# Side-chain substitutions in a minibinder against methylmalonyl-CoA epimerase

The starting design was a three-helix minibinder of 71 residues, modelled against a bacterial methylmalonyl-CoA epimerase. All structures and outcomes here are computed predictions that have not been tested experimentally.

Target sequence: MIKTIKHIGLAVEDLDAASDFFRKHFQVSVSEREYFGELAFAFIPVEQMSLELLQSTSDDGQIAKFIQKKGQGVHHIAFEVDDIQAELDRLKAEGLKLINEKPYLNAHEDLVAFIHPKSTYGVLIELIQTRTGG

Starting binder sequence: SLSDEELRALRAALPLLLDYEFVEGFEDEMAEAGSDEEARAAAQARFEEQQSRNDQFNDLVMEEYRRRRQQ

A model of the two together, with the target as the first chain:
Amino acid sequence: MIKTIKHIGLAVEDLDAASDFFRKHFQVSVSEREYFGELAFAFIPVEQMSLELLQSTSDDGQIAKFIQKKGQGVHHIAFEVDDIQAELDRLKAEGLKLINEKPYLNAHEDLVAFIHPKSTYGVLIELIQTRTGG
Amino acid sequence: SLSDEELRALRAALPLLLDYEFVEGFEDEMAEAGSDEEARAAAQARFEEQQSRNDQFNDLVMEEYRRRRQQ
């Protein structure tokens, strides 16, 4: 079951420039830059959710490829769920195309999985289960 | 034995789930195939094969991750 929108990912060419832009024009805070593989990212908290600014650190990285084809903008929407494997199993049984059928650990060790945008009106949907209740 | 930093690097080396070519390449192959049933089946099989390889790699990473958390 979806609990909330955890974050909305924004593909940007220059993470520092985008961070400065949001700080200046919207008076928001931006977290310290983090890295995971070829990705660099930072968060803009907005109430219980965040905007996630995403940049590839190489020209052949996944965000760089996305920008090459679609330009800068919304990359994905992440929904927080209670039981990610149960949701994946249910969605597969309902005929949705999954990118991964078993969750992976993201940079923060949360469990994540993705639904193919063909099944979700062209929007890349992420499911995320955090370690709540501890 | 792997350090925490080495395990993080392995997690980051997981074949990229969000690789545009993996995600959007399937749609391009299906569009090119049109009504050609053999071409459509081949595109589907390639997608499933890559999905399976990604999941198998992830299984190895998750096994090592869980093993370390038990120590």
């Amino acid at each position: 079951m979806i609990k909330t929108i955890k974050h909305i990912g924004l593909a940007v060419e220059d993470l520092d420039a985008a961070s400065d832009f949001f700080r200046k024009h919207f008076q928001v805070s931006v977290s310290e830059r983090e890295y995971f593989g070829e990705l660099a990212f930072a968060f803009i908290p907005v109430e219980q959710m965040s905007l996630e600014l995403l940049q590839s650190t190489s020209d052949d990285g996944q965000i760089a490829k996305f920008i090459q084809k679609k330009g800068q903008g919304v990359h994905h929407i992440a929904f927080e769920v209670d039981d990610i494997q149960a949701e994946l199993d249910r969605l597969k049984a309902e005929g949705l195309k999954l990118i991964n059928e078993k969750p992976y650990l993201n940079a923060h060790e949360d469990l994540v999985a993705f639904i193919h945008p063909k099944s979700t009106y062209g929007v890349l949907i992420e499911l995320i289960q955090t370690r709540t209740g501890g | 034995s792997l350090s925490d930093e080495e395990l993080r690097a392995l997690r980051a080396a997981l074949p990229l789930l969000l690789d545009y070519e993996f995600v959007e390449g399937f749609e391009d192959e299906m569009a090119e195939a049109g009504s050609d049933e053999e071409a459509r089946a081949a595109a589907q099989a390639r997608f499933e094969e890559q999905q399976s390889r990604n999941d198998q790699f992830n299984d190895l990473v998750m096994e090592e991750y869980r093993r370390r958390r038990q120590q």

The binder's helix 1 lay against target Phe36 and Tyr104. Helix 2 covered target Ile99 and His116 and reached several lysines. Helix 3 ran along the target from Lys97 to Glu109, hydrogen bonding to its backbone. This design served as the first lead, and each trial was made from and compared with the current lead.

## Trial 1: L17F+Y65R

L17F+Y65R was predicted to be damaging. Binder Leu17 had rested against target Tyr104 and Phe114, while binder Tyr65 had touched target Leu105 and hydrogen bonded to Glu109. The variant could not be placed reliably, so the cause remained unclear.

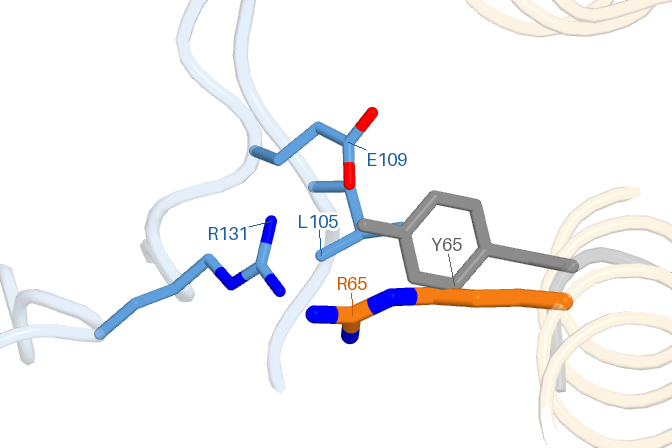
Y65R is shown near target Leu105, Glu109 and Arg131, with the old side chain gray, the new one orange and target residues blue. These views use one predicted model apiece and draw its polar contacts as dashes; some don't hold up in repeat predictions, and the text doesn't count them.

## Trial 2: Y20E+Y65L

The prediction for Y20E+Y65L was damaging, with no dependable binding pose. In helix 2, Tyr20 had lain against target Phe66, Lys69 and Lys70. Glutamate complements lysine's charge but lacks a broad ring, so lost aromatic packing at either binder position may have mattered.

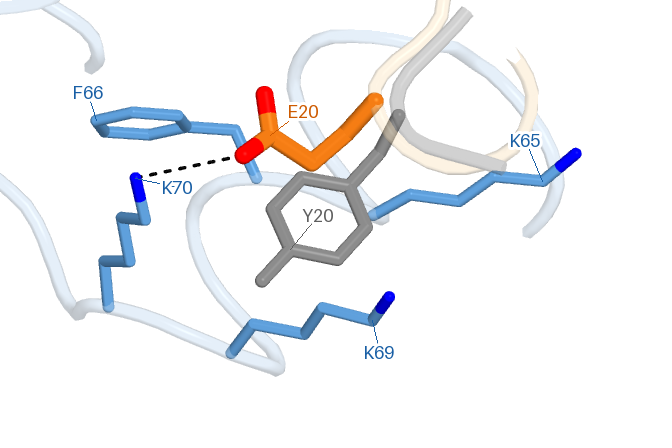
Y20E is shown with target Lys65, Phe66, Lys69 and Lys70.

## Trial 3: Q51G+D55L

Q51G+D55L, in helix 3, was predicted to be damaging. Leucine removed a negative charge near target Glu101, but glycine removed the side chain that hydrogen bonded to target Leu98's backbone. Glycine also tends to destabilize helices, though the uncertain pose left the explanation open.

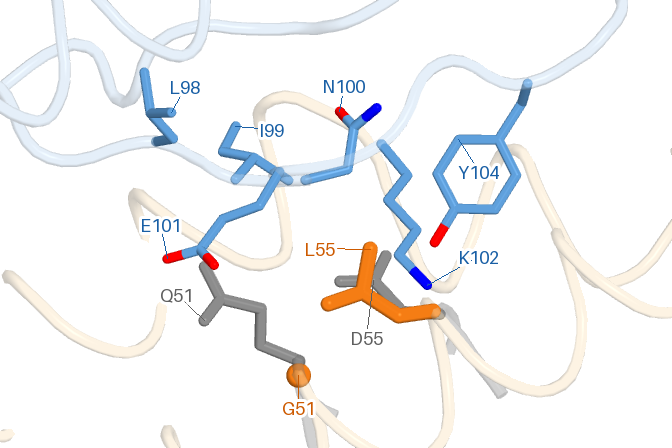
Q51G+D55L is laid onto the earlier pose, near target Leu98 and Glu101.

## Trial 4: P15I+L16D

P15I+L16D was predicted to be strongly advantageous and became the current lead. In helix 1, Pro15 had made no lasting contact, and Leu16 had only grazed the target. The new Ile15 nestled against target Phe36 and Tyr104, its backbone hydrogen bonding to Gln62. Binder Asp16 hydrogen bonded to the backbone of target Glu38 despite their like charges. Hydrophobic packing, the new bonds or relief from proline's rigidity could each have contributed.

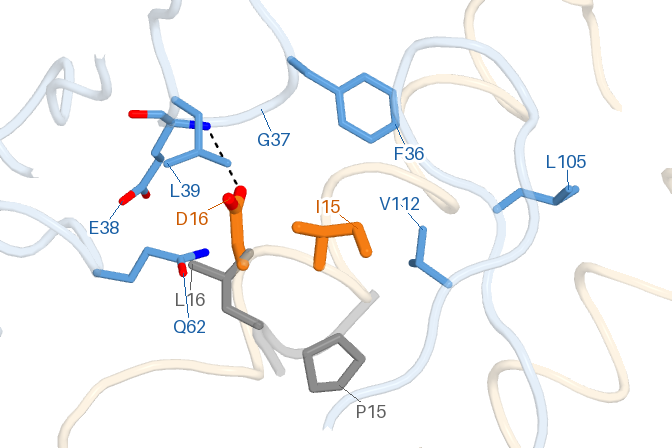
P15I+L16D is shown near target Phe36, Glu38 and Gln62, with the old binder laid onto the new pose.

## Trial 5: R11K+F22M

Together, R11K+F22M were predicted to be damaging. Binder Lys11 traded arginine's hydrogen bond to the target Asn106 backbone for a salt bridge with Glu109. Binder Met22 kept contact with target Ile99 and added a backbone hydrogen bond to His116. However, binder Ile15 and Asp16 lost their hydrogen bonds, which may have outweighed the gains.

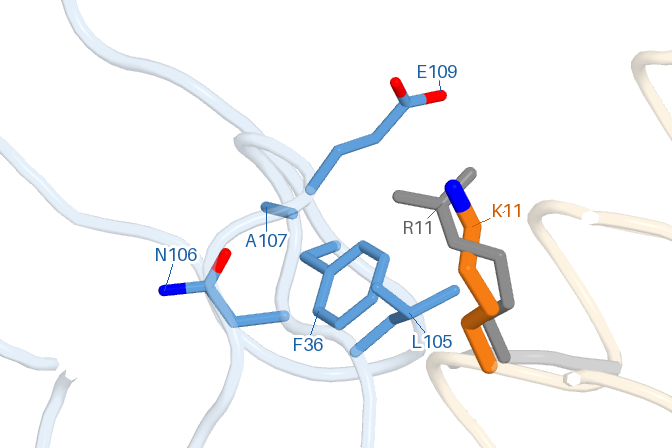
R11K is shown with target Phe36, Asn106 and Glu109.

## Trial 6: D16L+D55N

D16L+D55N was predicted to be severely damaging. Binder Leu16 still touched target Glu38 but lost the bond to its backbone. Binder Asp55 had hydrogen bonded to target Tyr104 and the Glu101 backbone, whereas asparagine hardly reached them. Both substitutions relieved like-charge pairings, but the lost hydrogen bonds were apparently worth more.

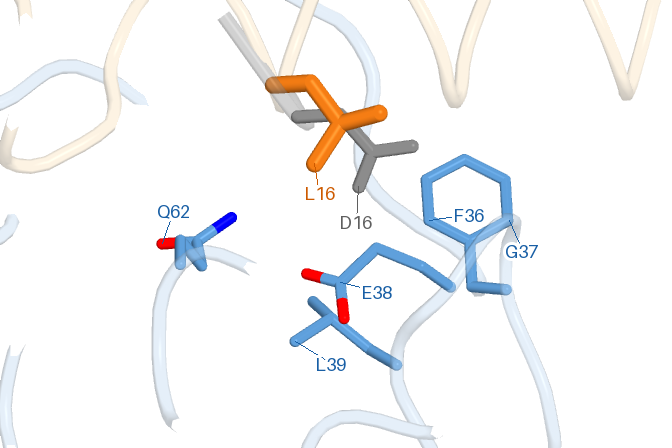
D16L is shown with target Glu38 and Gln62.

## Trial 7: I15L+N54T

A strongly damaging effect was predicted for I15L+N54T. Binder Leu15 kept target Phe36 and reached Asn106, but lost Tyr104 and the bond to Gln62. At binder position 54, simple packing replaced a backbone hydrogen bond to target Tyr104. Isoleucine's branching may fit better than leucine's, although the pair did not isolate that effect.

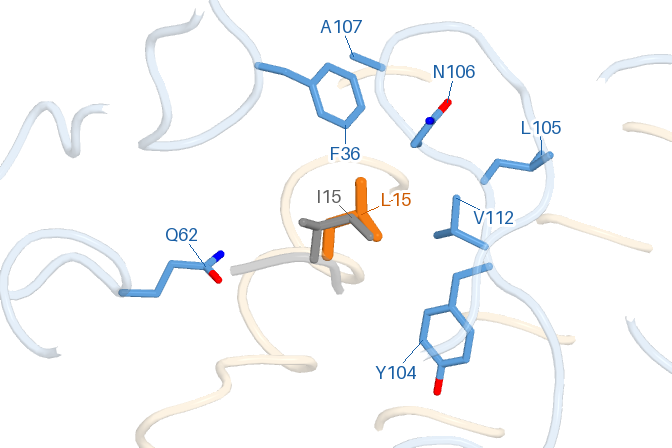
I15L is shown with target Phe36, Gln62, Tyr104 and Asn106.

## Trial 8: Q51M

Q51M alone was predicted to be severely damaging. Binder Gln51 had hydrogen bonded to the target Leu98 backbone and touched Glu101, while methionine leaned on target Asn100 instead. Binder Asp16 also lost its hold on target Glu38. Methionine is similar in length but has no amide, suggesting that this position needed the polar group.

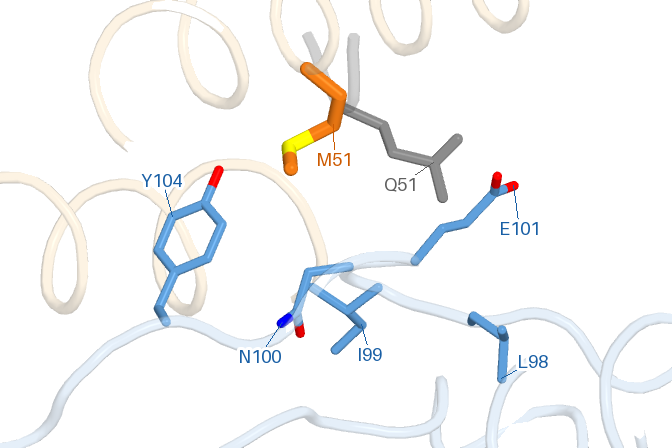
Q51M is shown with target Leu98, Asn100 and Glu101.

## Trial 9: E21G+D59L

E21G+D59L was predicted to be highly damaging. Binder Glu21 and Asp59 had formed salt bridges with target Lys65 and Lys102, respectively, and neither replacement maintained a contact. Losing these charge pairs probably hurt, and glycine may also have loosened helix 2.

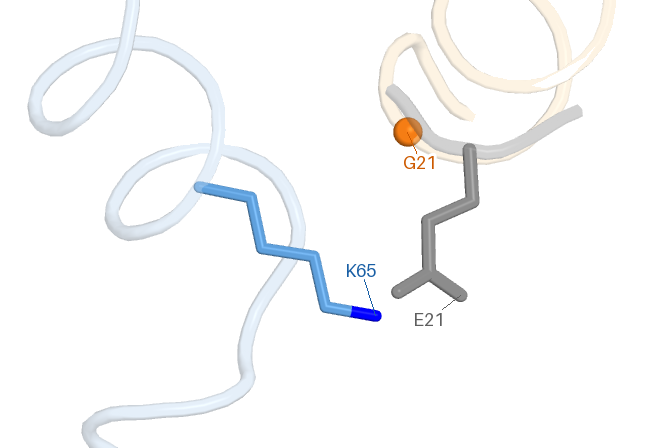
E21G is shown with target Lys65.

## Trial 10: R11M+F26E

For R11M+F26E, the predicted effect was severely damaging, and no reliable pose emerged. Methionine could not supply binder Arg11's side-chain hydrogen bond to target Asn106, and glutamate removed the helix 2 ring that had rested on target Lys97. Either loss could have been responsible.

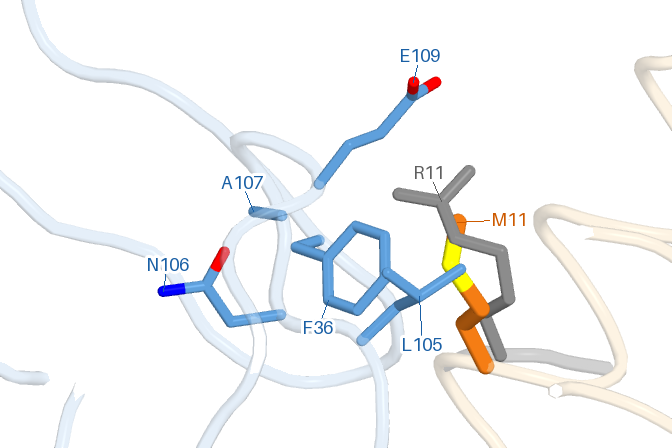
R11M is shown with target Phe36, Leu105 and Asn106.

## Trial 11: N58D

N58D was predicted to be strongly damaging, leaving the binder's placement uncertain. In helix 3, Asn58 had touched target Tyr104 and hydrogen bonded to the Pro103 backbone. Proline's backbone can only accept a hydrogen bond, so replacing asparagine's donor with a carboxylate probably broke the pairing despite the similar shape.

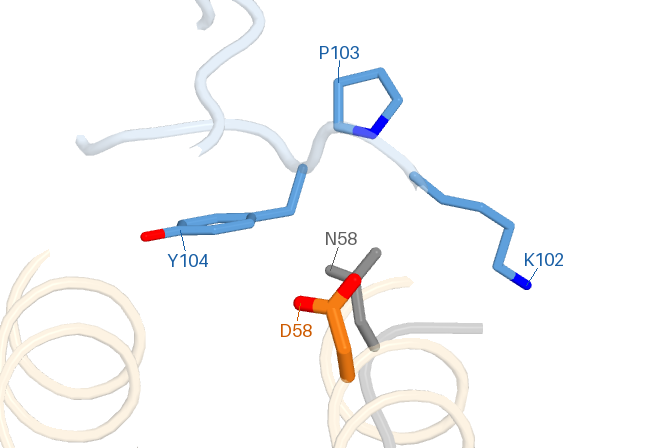
N58D is shown with target Lys102, Pro103 and Tyr104.

## Trial 12: E27S+Q44E

E27S+Q44E was predicted to be advantageous and joined P15I+L16D in the current lead. In helix 3, Glu44 turned a hydrogen bond with target Lys97 into a salt bridge. Binder Ser27 largely withdrew from target His116 and Lys118, which gained contacts with binder Phe26 and Met30, respectively. The benefit could have come from the charge pair, the repacking or both.

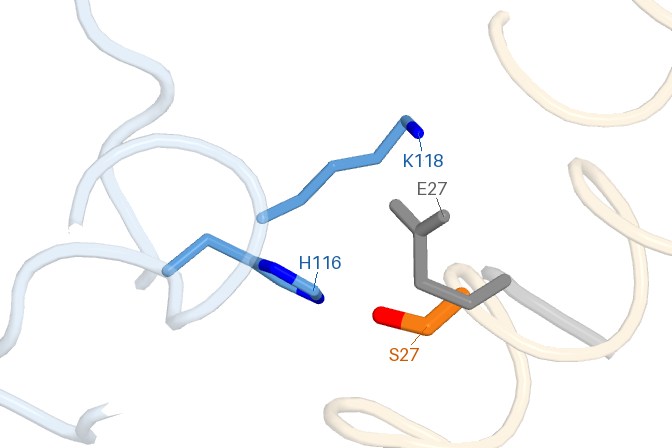
E27S is shown with target His116 and Lys118.

## Trial 13: Q51F+D55F

Q51F+D55F was predicted to be highly damaging. The rings found contacts among target Ile99, Asn100, Lys102 and Tyr104, but the hydrogen bonds to Leu98, Glu101 and Tyr104 disappeared. As with Q51M, nonpolar contact seemed a poor replacement for bonding to the target's backbone.

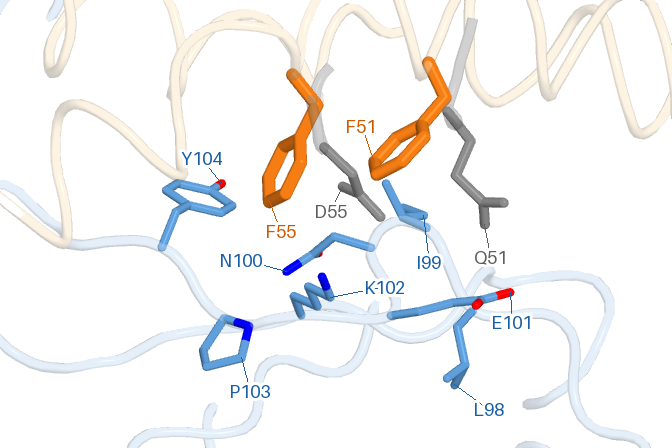
Q51F+D55F is shown along target Leu98 through Tyr104.

## Trial 14: R11A+F22L

The predicted effect of R11A+F22L was damaging. Binder Ala11 scarcely reached target Phe36 and Leu105 and lost the bond to Asn106. Binder Leu22 stayed on target Ile99 and gained a backbone hydrogen bond to His116. Losing arginine's reach was a plausible cause, but so was losing the aromatic ring.

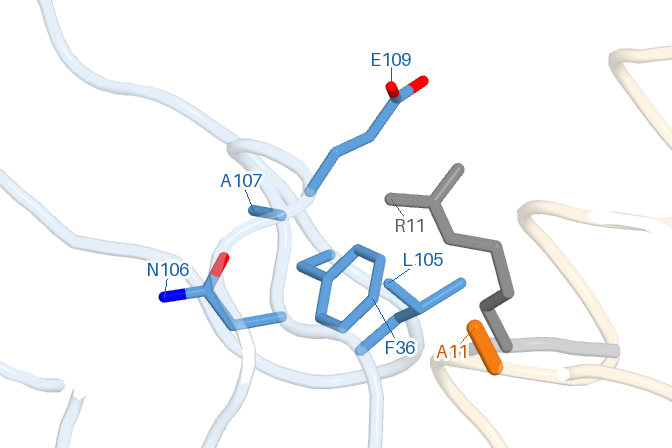
R11A is shown with target Phe36, Leu105 and Asn106.

## Trial 15: R69Y

R69Y was predicted to be tolerated, with essentially no change, and was not carried forward. Near the binder's end, Arg69 had formed a salt bridge with target Glu109 while sitting close to target Arg131. Tyrosine made no persistent contact, so the lost attraction and relieved repulsion may have cancelled.

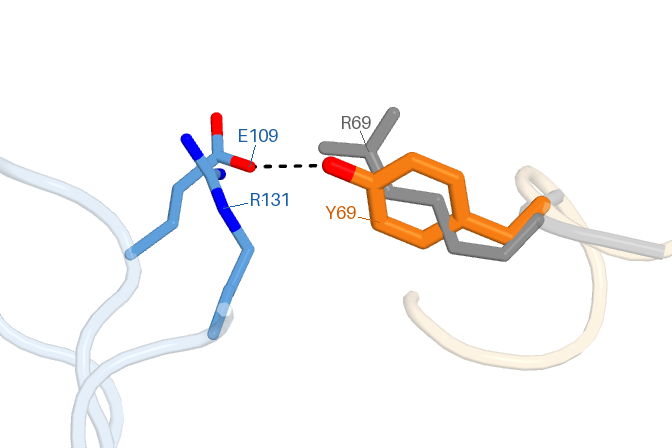
R69Y is shown with target Glu109 and Arg131.

## Trial 16: Y20F+F26V

Y20F+F26V was predicted to be severely damaging. Binder residue 20 left target Lys65 and Lys69 and merely brushed Gln62. Binder Val26 lost phenylalanine's contacts with target Lys97, His116 and Lys118, probably because it was too short. Helix 2 thus lost packing at both positions.

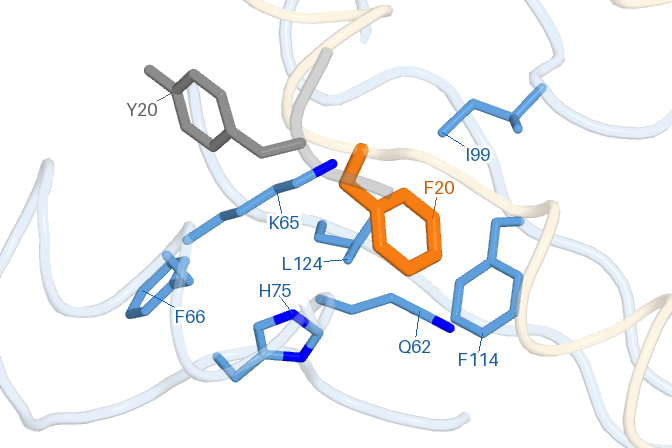
Y20F is shown with target Gln62, Lys65 and Phe66.

## Trial 17: L14M+Y20F

A strongly damaging outcome was predicted for L14M+Y20F. Binder Met14 still touched target Tyr104, and binder Phe20 lay against target Lys65, Phe66, Lys69 and Lys70, so these contacts did not explain the result. Elsewhere, binder Ile15 lost its bond to target Gln62, although new salt bridges formed with target Lys69.

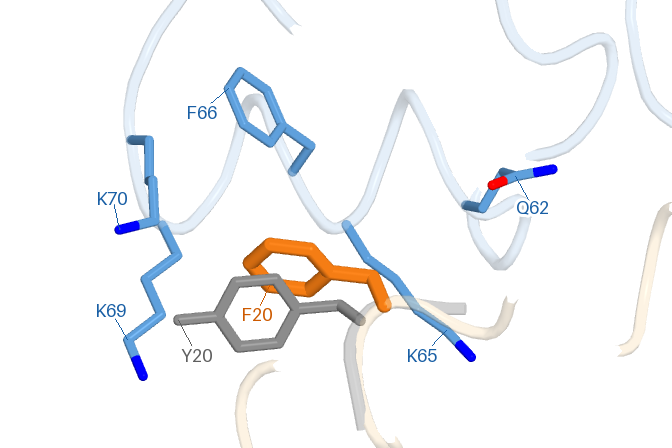
Y20F is shown with target Lys65, Phe66, Lys69 and Lys70.

## Trial 18: L7F

L7F was predicted to be advantageous and entered the current lead. In helix 1, Leu7 had made no lasting contact, and phenylalanine only skimmed target Leu105 and Glu109. Binder Arg8 gained a hydrogen bond to the target Ala107 backbone, while binder Tyr65 and Arg69 released target Glu109. The benefit may have been indirect, as the contacts gave no clear explanation.

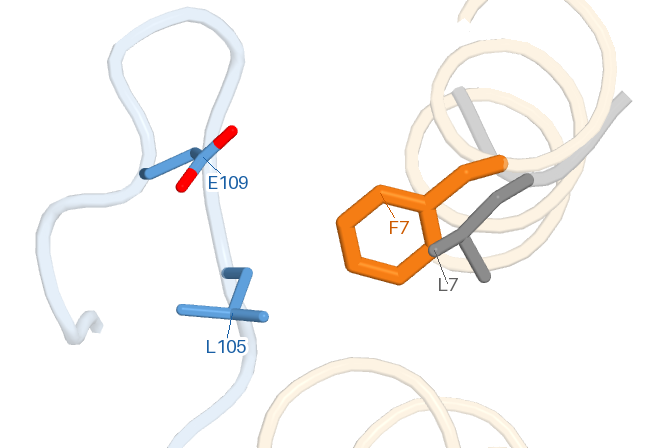
L7F is shown with target Leu105 and Glu109.

## The final design and what the predictions favor

The best design carried L7F+P15I+L16D+E27S+Q44E. It was predicted to be far better than the start, with a confidently modelled interface.

Final binder sequence: SLSDEEFRALRAALIDLLDYEFVEGFSDEMAEAGSDEEARAAAEARFEEQQSRNDQFNDLVMEEYRRRRQQ

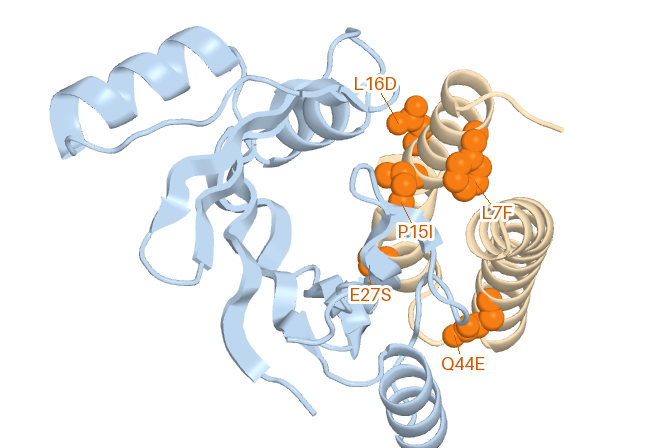
The final complex is shown with the target pale blue, the binder pale orange and side chains that differ from the start as orange spheres.

The predictions most clearly favor amides at binder positions 51 and 58, where glutamine and asparagine hydrogen bond to the target backbone at Leu98 and Pro103. Single substitutions support both, as well as phenylalanine at binder position 7.

The remaining preferences rest on paired substitutions and are less certain. On helix 1, the predictions favor Ile15 against target Phe36 and Tyr104, with binder Arg11 and Asp16 reaching the target backbone. On helix 2, they favor aromatic Tyr20 and Phe26 lying along target lysines. Acidic side chains suit binder positions 21, 44 and 59, opposite target Lys65, Lys97 and Lys102, while binder Asp55 supplies further hydrogen bonds.

The predictions argue against trading backbone-binding polar groups for hydrophobic bulk, or removing an aspartate merely because a like charge is nearby. Even a substitution that preserves shape can be costly here if it removes a hydrogen-bond donor.